A proline at the start of a helix, just past a short glycine-serine loop, offered a small nonpolar knob in a site otherwise rich in charged side chains. It belonged to the target, an antitoxin Xre/MbcA/ParS toxin-binding domain-containing protein from Alcanivorax sp. 1008. All structures and binding outcomes here were computed from models of the complex, not measured.

Target: MYPETSLNEGLMAGANKPQPTKRIATALAADVLGSPENAKAWLNTPNAALGSKKPADLLSTQAGTNQVCSVLYAIQYGGAV

Starting antibody Fv: VH: EVQLVESGGGLVQPGGSLRLSCAASGFTFSSTSMHWVRQAPGKGLEWVASIDPSSGSTSYADSVKGRFTISADTSKNTAYLQMNSLRAEDTAVYYCARDLDDDVFFGAFDYWGQGTLVTVSS VL: DIQMTQSPSSLSASVGDRVTITCRASQSVFFALAWYQQKPGKAPKLLIYSALILDSGVPSRFSGSRSGTDFTLTISSLQPEDFATYYCQQNFSDPFTFGQGTKVEIK

A model of the two together, with the target as the first chain:
């Protein structure tokens, strides 16, 4: 389940978007991590919070995209994780 | 070598129909989103439609919804734009473009065809 | 829809000048912003994607920057082959809108 504030209101408006789901997650990664280059590095690095899978490999499904976004939200809130 | 070749442009009367083709080569078409962008004479660029061939997902500009249909035939590596109920304001050069390789980066149109002219006039 | 307001509409500059073109999005597009160059009679050419990243083969005198919803294309030392019209485009959500273009004339 997405917190509304982490996805922008327009995304939660139910846009039908197999590609936009991945697009939104990568957009969030770049903002949270400070640059597109940082996002690329992070998305292609196996992540323990995601069962040691690369976040990029999870973006092909809605469930995987939700998991990736949840990890990004955790990073955004001050690394409480 | 990535190549995109548009065809099917020409002169058509208002209310008529035309189908544009975009023959693609040099990349994996089935996993690459494709776009149509038009440019009216002396004007700027206007995005028209997009398709993801892997899912069949499509999107359209409001100015063409209900009149234009984008489709793709992965066995022929070809994208199509079926244009119905054509109007004078649809007169433009129509470009096909491919989306950037599926990496972590956002979509951008990294390869474009040469364009095909559609003229809608009495 | 996300509107892209590009300025100026046109400019004239001398070879060697620093040229700056700006593009403002009506709402956040994150880094999903591309810049294209178009010469008369030719298809557009991608220069910069993800606001900051040069496409392969693009001269290093071109650069992009972002501050919130404001984006900038800079040509650090204008060359004669840079005579063209430049467009920004947001790629965050459909419709994938373009700015209206900036015509750069070399004097």
């Amino acid at each position: 389940m997405y917190p509304e504030t982490s996805l922008n209101e327009g995304l939660m408006a139910g846009a039908n978007k197999p590609q936009p789901t991945k697009r939104i997650a990568t957009a969030l990664a770049a903002d949270v991590l400070g640059s597109p280059e940082n996002a690329k590095a992070w998305l292609n690095t196996p992540n323990a919070a995601l069962g040691s899978k690369k976040p990029a490999d999870l973006l092909s499904t809605q469930a995987g995209t939700n998991q990736v976004c949840s990890v990004l939200y955790a990073i955004q809130y001050g690394g409480a994780v | 070598e990535v190549q995109l070749v548009e065809s099917g442009g020409g002169l058509v009367q208002p209310g008529g129909s035309l189908r544009l083709s975009c023959a693609a080569s040099g990349f994996t078409f089935s996993s690459t989103s494709m776009h149509w962008v038009r440019q009216a004479p002396g004007k700027g660029l206007e995005w028209v439609a997009s398709i993801d061939p892997s899912s069949g997902s499509t999107s359209y500009a409001d100015s063409v919804k209900g009149r234009f249909t984008i489709s793709a035939d992965t066995s022929k590596n070809t994208a199509y734009l079926q244009m119905n109920s054509l109007r004078a304001e649809d007169t433009a050069v129509y470009y096909c473009a491919r989306d950037l390789d599926d990496d972590v980066f956002f979509g951008a149109f990294d390869y474009w065809g040469q364009g095909t002219l559609v003229t809608v006039s009495s | 829809d996300i509107q892209m307001t590009q300025s100026p509409s046109s400019l004239s500059a001398s070879v060697g000048d620093r040229v700056t073109i700006t593009c403002r999005a009506s709402q956040s597009v994150f880094f999903a912003l591309a810049w294209y160059q178009q010469k008369p009679g030719k298809a557009p050419k991608l220069l910069i994607y993800s606001a900051l990243i040069l496409d392969s083969g693009v001269p290093s005198r071109f650069s992009g920057s972002r501050s919130g919803t404001d984006f900038t294309l800079t040509i650090s030392s204008l060359q004669p082959e840079d005579f063209a019209t430049y467009y920004c485009q947001q790629n965050f959500s459909d419709p994938f809108t373009f700015g209206q273009g900036t015509k750069v004339e070399i004097k």

Numbering runs sequentially along each chain. Binder residues are marked heavy or light, and unmarked residues are the target's. Initially, light CDR-L1 and CDR-L2 gathered around the proline, P36, while heavy D99, heavy D103 and light R66 formed salt bridges with R23, K40 and D31, respectively. Each variant was built on the baseline, the best design so far.

## Variant 1: positions 106 and 30

Introduced into the binder, heavy F106M/light F30Y gave a predicted affinity that was conserved. In CDR-H3, the methionine lay against K22, whereas the phenylalanine had met R23. The CDR-L1 tyrosine kept the ring's contacts with A27 and D31, and light F31 additionally reached D31. The baseline stayed.

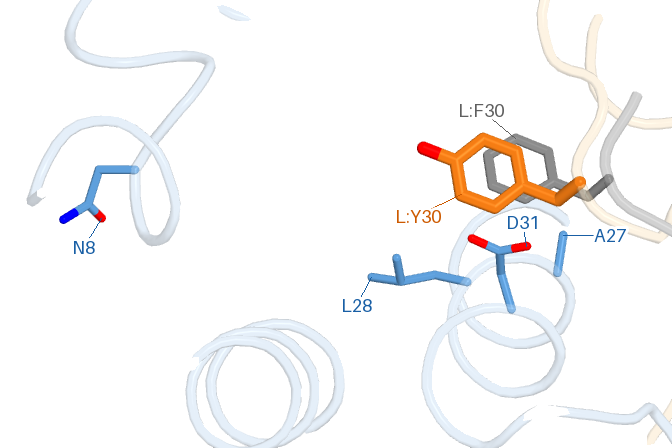
Light F30Y near A27, L28 and D31, with the old side chain gray, the new one orange and target residues blue. Only one of the repeated predictions is pictured each time, with dashes for its possible hydrogen bonds; a bond that most other predictions lack is treated as absent in the text.

## Variant 2: positions 106 and 30

The complex with the heavy F106L/light F30W variant was predicted to bind less tightly than the baseline. The phenylalanines had touched R23, A27 and D31, but the variant could not be placed reliably. Tryptophan's bulk may have been awkward, though neither substitution could be singled out, and both were dropped.

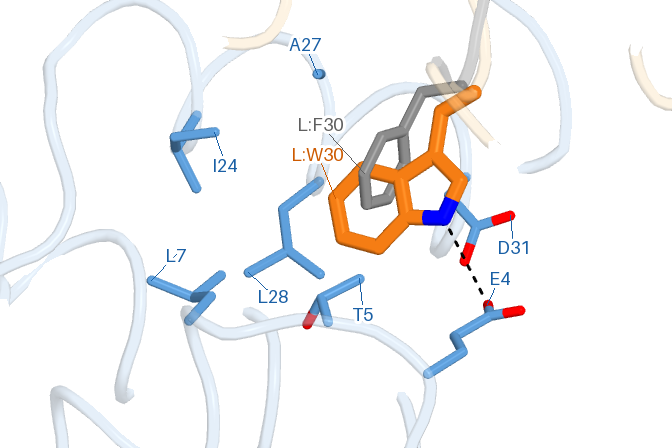
Light F30W near I24, A27, L28 and D31.

## Variant 3: light 30 and 53

The binder bearing light F30A/I53T was expected to stick about as well as the baseline. Alanine still reached A27 and D31, suggesting that the ring was dispensable. In CDR-L2, the smaller, polar threonine lost isoleucine's contact with P36. Neither substitution was kept.

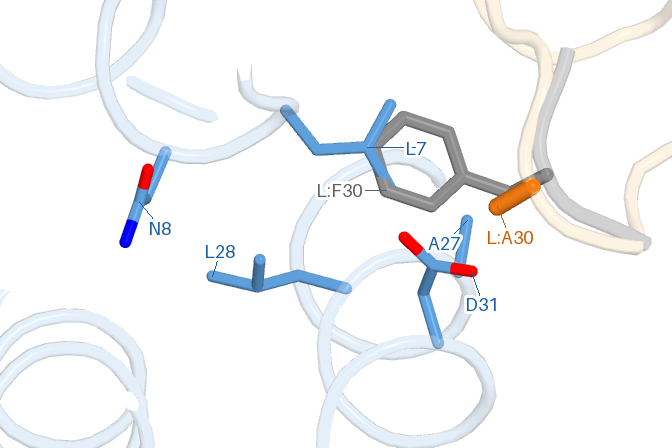
Light F30A near A27, L28 and D31.

## Variant 4: light 31 and 52

Light F31L/L52I rendered the binder far less potent at binding in the prediction. Light F31 had spanned A30, S35 and P36, with light L52 also against the proline. Changing both left no dependable model, so their effects could not be separated. The baseline stood.

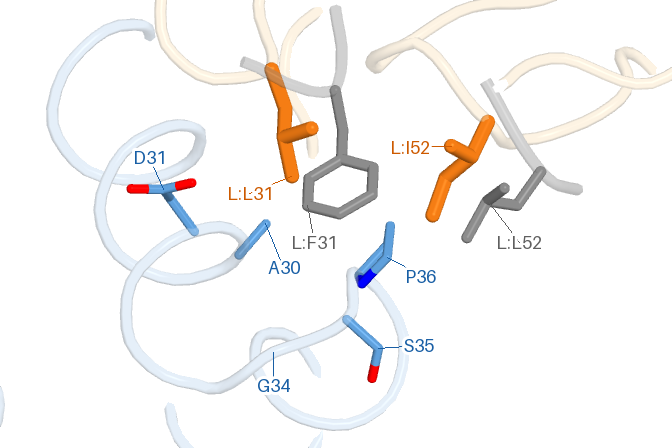
Light F31L/L52I beside A30, S35 and P36.

## Variant 5: light 31 and 53

Light F31V/I53N gave a computed affinity that was severely compromised, and was discarded. Both original side chains had touched P36, and again no trustworthy arrangement emerged. Since light 53 had lost that contact harmlessly in variant 3, suspicion fell on the missing ring of light F31.

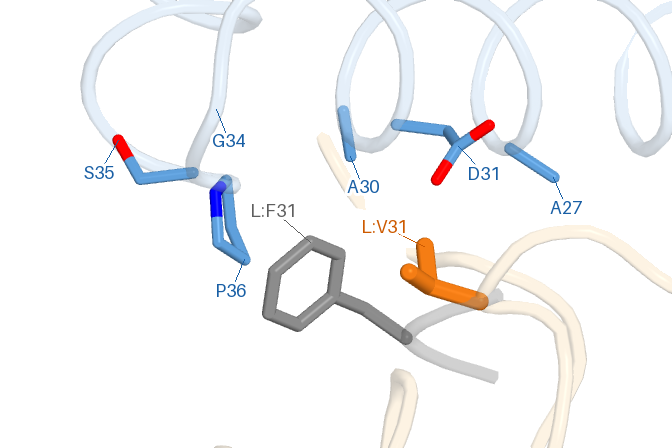
Light F31V beside A30, S35 and P36.

## Variant 6: heavy 52 and light 53

The heavy D52E/light I53L complex was modelled to bind about as tightly as the baseline, which remained in place. Neither acid at the CDR-H2 position made lasting contact. The leucine retained P36 and extended to E37 without evident benefit.

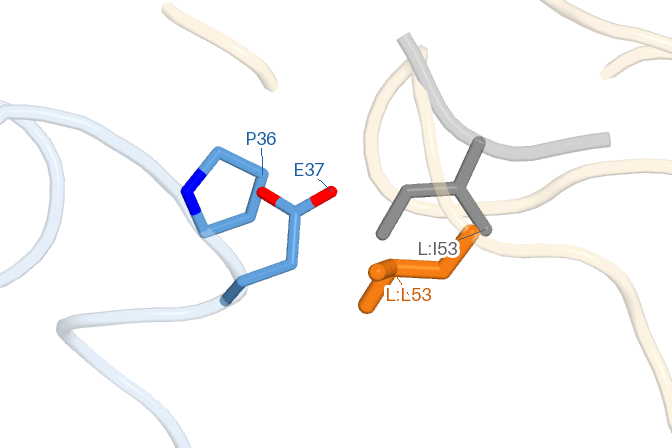
Light I53L with P36 and E37.

## Variant 7: heavy 33 and 105

The binder bearing heavy S33L/F105N was predicted to hold the target about as well as the baseline. The CDR-H1 position stayed out of steady contact. In CDR-H3, asparagine gave up the ring's packing against P36 and K40, a loss whose mildness the contacts did not explain. The pair was not retained.

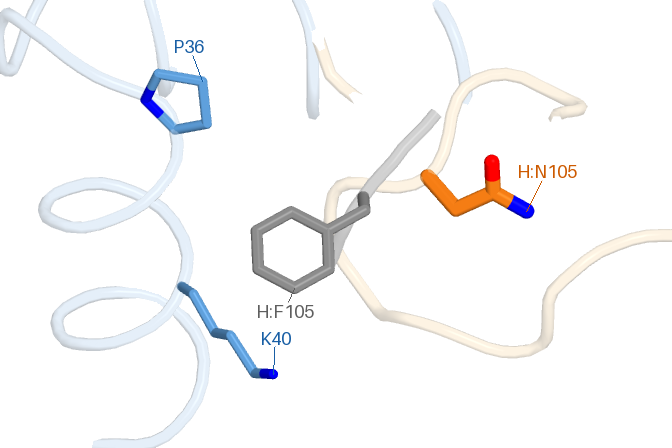
Heavy F105N with P36 and K40.

## Variant 8: heavy 33 and 106

Heavy S33R/F106N left the binder roughly equally potent in the model. Arginine brought a positive charge near R23, where serine had made no contact, and asparagine only grazed K22 and R23 in place of the ring's packing against R23. Any repulsion apparently cost little overall. The baseline was unchanged.

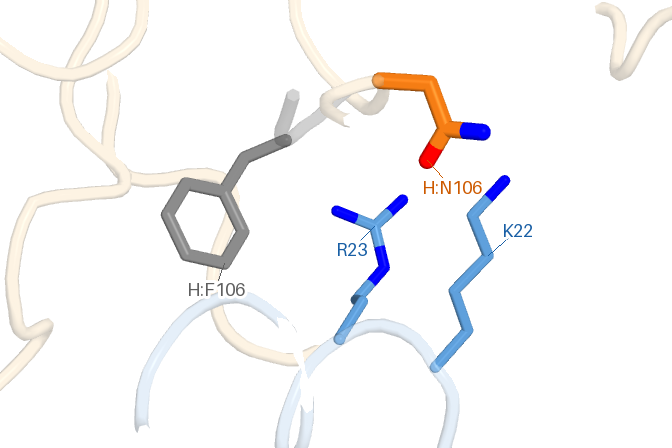
Heavy F106N with K22 and R23, the old binder overlaid on the new pose.

## Variant 9: light 30 and 92

Introduced together, light F30A/F92L gave an improved predicted affinity. Alanine kept A27 but released D31, while the CDR-L3 leucine kept I24 but released A27. Both rings had pressed on A27, so smaller side chains may have let this helix sit more comfortably. Light F30A had shown no gain in variant 3, hinting at the leucine or the combination. This became the baseline.

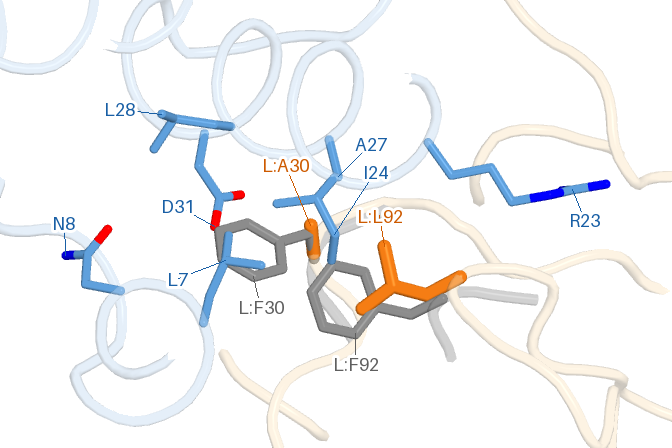
Light F92L/F30A along the helix bearing I24, A27 and D31.

## Variant 10: heavy 99 and light 32

The heavy D99E/light A32N complex was predicted to bind more tightly than the baseline. Glutamate preserved the CDR-H3 salt bridge to R23, perhaps with better geometry from its extra methylene. The CDR-L1 asparagine brushed R23 and A27, which alanine had not steadily reached. Either could have helped, and both were carried forward.

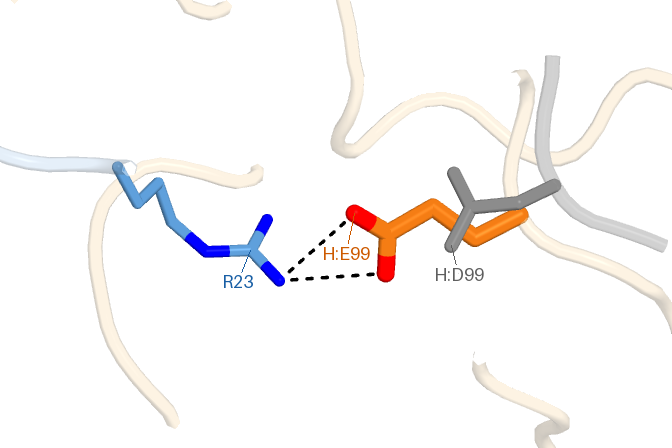
Heavy D99E with R23.

## Variant 11: light 28 and 32

The binder bearing light S28T/N32Y was expected to stick worse than the baseline. Threonine exchanged serine's faint touch on D31 for contact with T5 and S6. Tyrosine settled against R23 and A27, which asparagine had only brushed, and hydrogen-bonded to T26. These richer contacts did not account for the decline, and the pair was dropped.

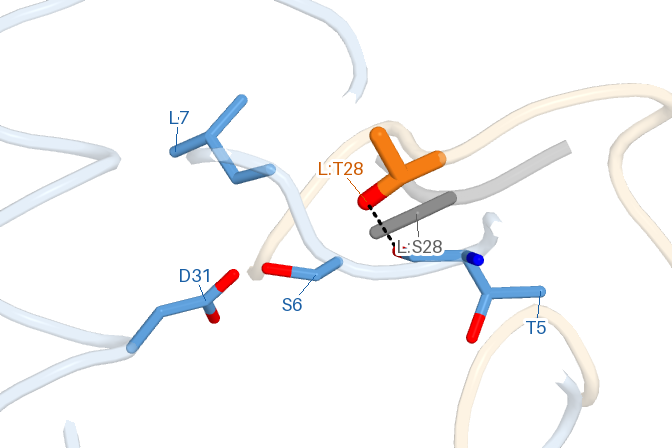
Light S28T near T5, S6, L7 and D31.

## Variant 12: heavy 104 and 105

Heavy V104L/F105L rendered the binder more potent in the prediction. Heavy L104 kept valine's contact with L43 and traded K40 for A56, while heavy L105 maintained the ring's contacts with P36 and K40. Longer reach into the nonpolar L43/A56 patch was a plausible cause, although it was never isolated. The pair entered the baseline.

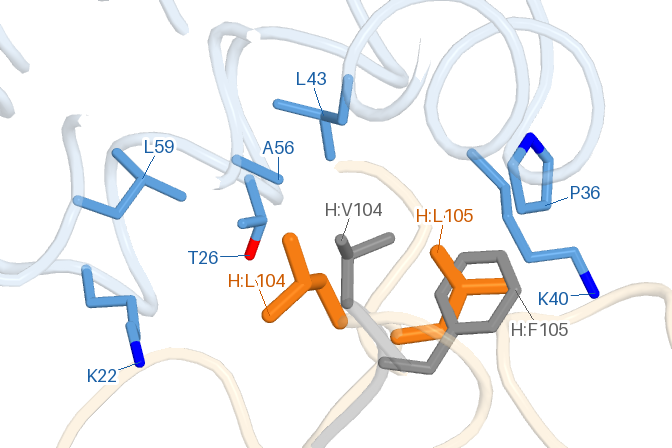
Heavy V104L/F105L among P36, K40, L43 and A56.

## Variant 13: heavy 106 and light 52

Heavy F106P/light L52I gave a computed affinity that was essentially conserved. Proline lost the ring's contact, by then with K22, and only skimmed T26. Heavy D103 left K40 for a salt bridge with K22, and heavy L104 picked up K40. The isoleucine still met P36, further implicating light F31L in variant 4. The baseline held.

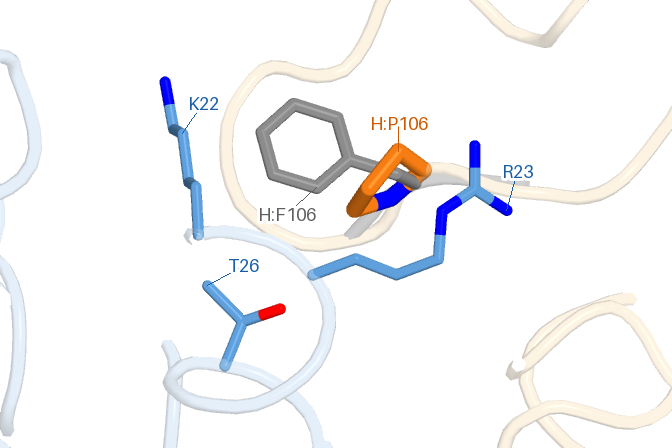
Heavy F106P with K22, R23 and T26.

## Variant 14: heavy 105 and light 52

The heavy L105D/light L52F complex was modelled to bind far less tightly than the baseline, and was set aside. Aspartate left P36 and K40 for K22 and R23, gaining a salt bridge and a backbone hydrogen bond with R23. Heavy F106 moved onto P36, heavy L104 abandoned L43 and A56 for K40, and heavy D102 lost its bridge to K40. The new light F52 also lost P36. Because neutral asparagine had been tolerated at heavy 105, the charge may have pulled CDR-H3 out of register, though the light substitution could have contributed.

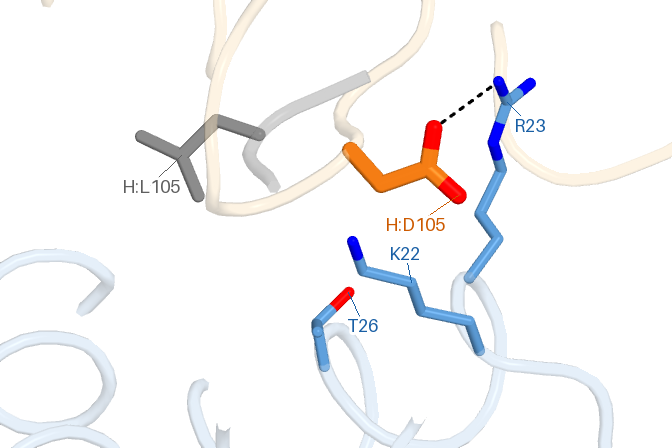
Heavy L105D with K22, R23 and T26, the old binder overlaid on the new pose.

## Variant 15: light 30 and 31

The binder bearing light A30Y/F31L was predicted to stick far worse than the baseline, and was not kept. Tyrosine added L28 and D31 to alanine's contact with A27. Leucine retained A30, S35 and P36 but lost G34, and light I53 slipped off E37. Tyrosine had been tolerated in variant 1, on an earlier baseline, so the missing light 31 ring was again the likelier cause.

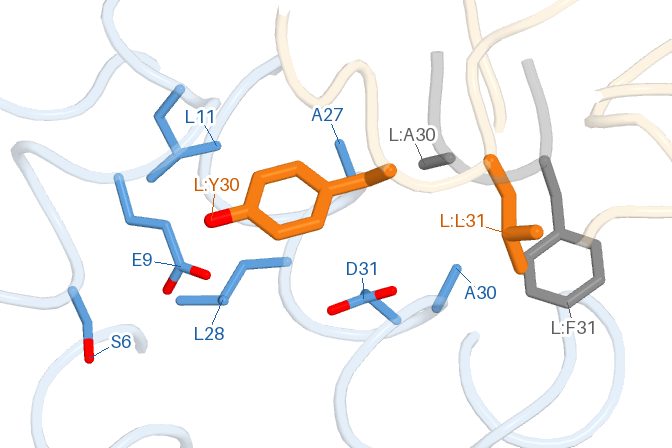
Light F31L/A30Y near A27, L28, A30 and D31.

## Variant 16: light 31 and 55

Light F31Y/D55Q left the binder about equally potent in the model. Tyrosine preserved the ring's footprint, added D31 and hydrogen-bonded to the G34 backbone, while light S28 reached L7. Light 55 in CDR-L2 stayed clear of the target. The ring appeared to matter more than the hydroxyl, and the baseline remained.

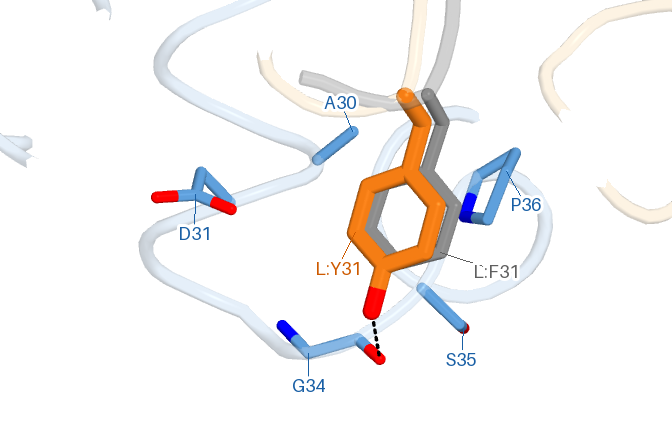
Light F31Y with A30, D31, G34, S35 and P36.

## The resulting design

The best design was variant 12, carrying heavy D99E/V104L/F105L and light F30A/A32N/F92L. It was predicted to bind far better than the start, with a confidently modelled interface.

Final Fv: VH: EVQLVESGGGLVQPGGSLRLSCAASGFTFSSTSMHWVRQAPGKGLEWVASIDPSSGSTSYADSVKGRFTISADTSKNTAYLQMNSLRAEDTAVYYCARELDDDLLFGAFDYWGQGTLVTVSS VL: DIQMTQSPSSLSASVGDRVTITCRASQSVAFNLAWYQQKPGKAPKLLIYSALILDSGVPSRFSGSRSGTDFTLTISSLQPEDFATYYCQQNLSDPFTFGQGTKVEIK

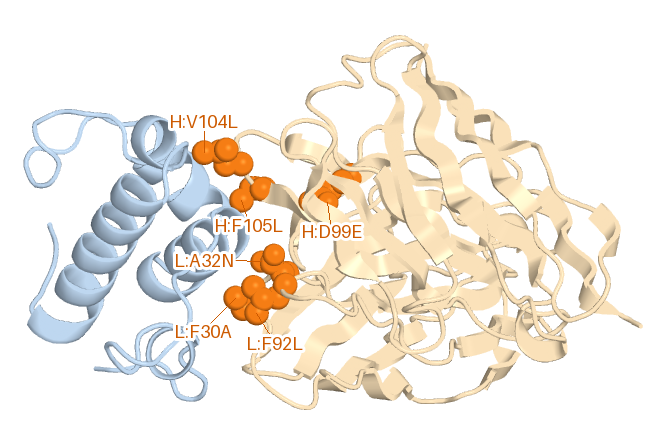
The final complex, with the target pale blue, the binder pale orange and side chains differing from the start as orange spheres.

The predictions favored an aromatic ring at light 31, spread over A30 and G34 through P36, with aliphatic light 52 and 53 beside the proline. They favored leucines at heavy 104 against L43 and A56, heavy 105 against P36 and K40, and light 92 against I24, together with a small light 30 facing A27. Complementary charges framed this packing: heavy E99 with R23, heavy D102 with K40 and light framework R66 with D31. Heavy 106 and light 53 accepted varied side chains.

The clearest thing to avoid was an aliphatic residue at light 31, which accompanied a large predicted loss every time. Aspartate at heavy 105, phenylalanine at light 52, tryptophan at light 30 and tyrosine at light 32 also warranted caution, although each was seen only alongside another substitution.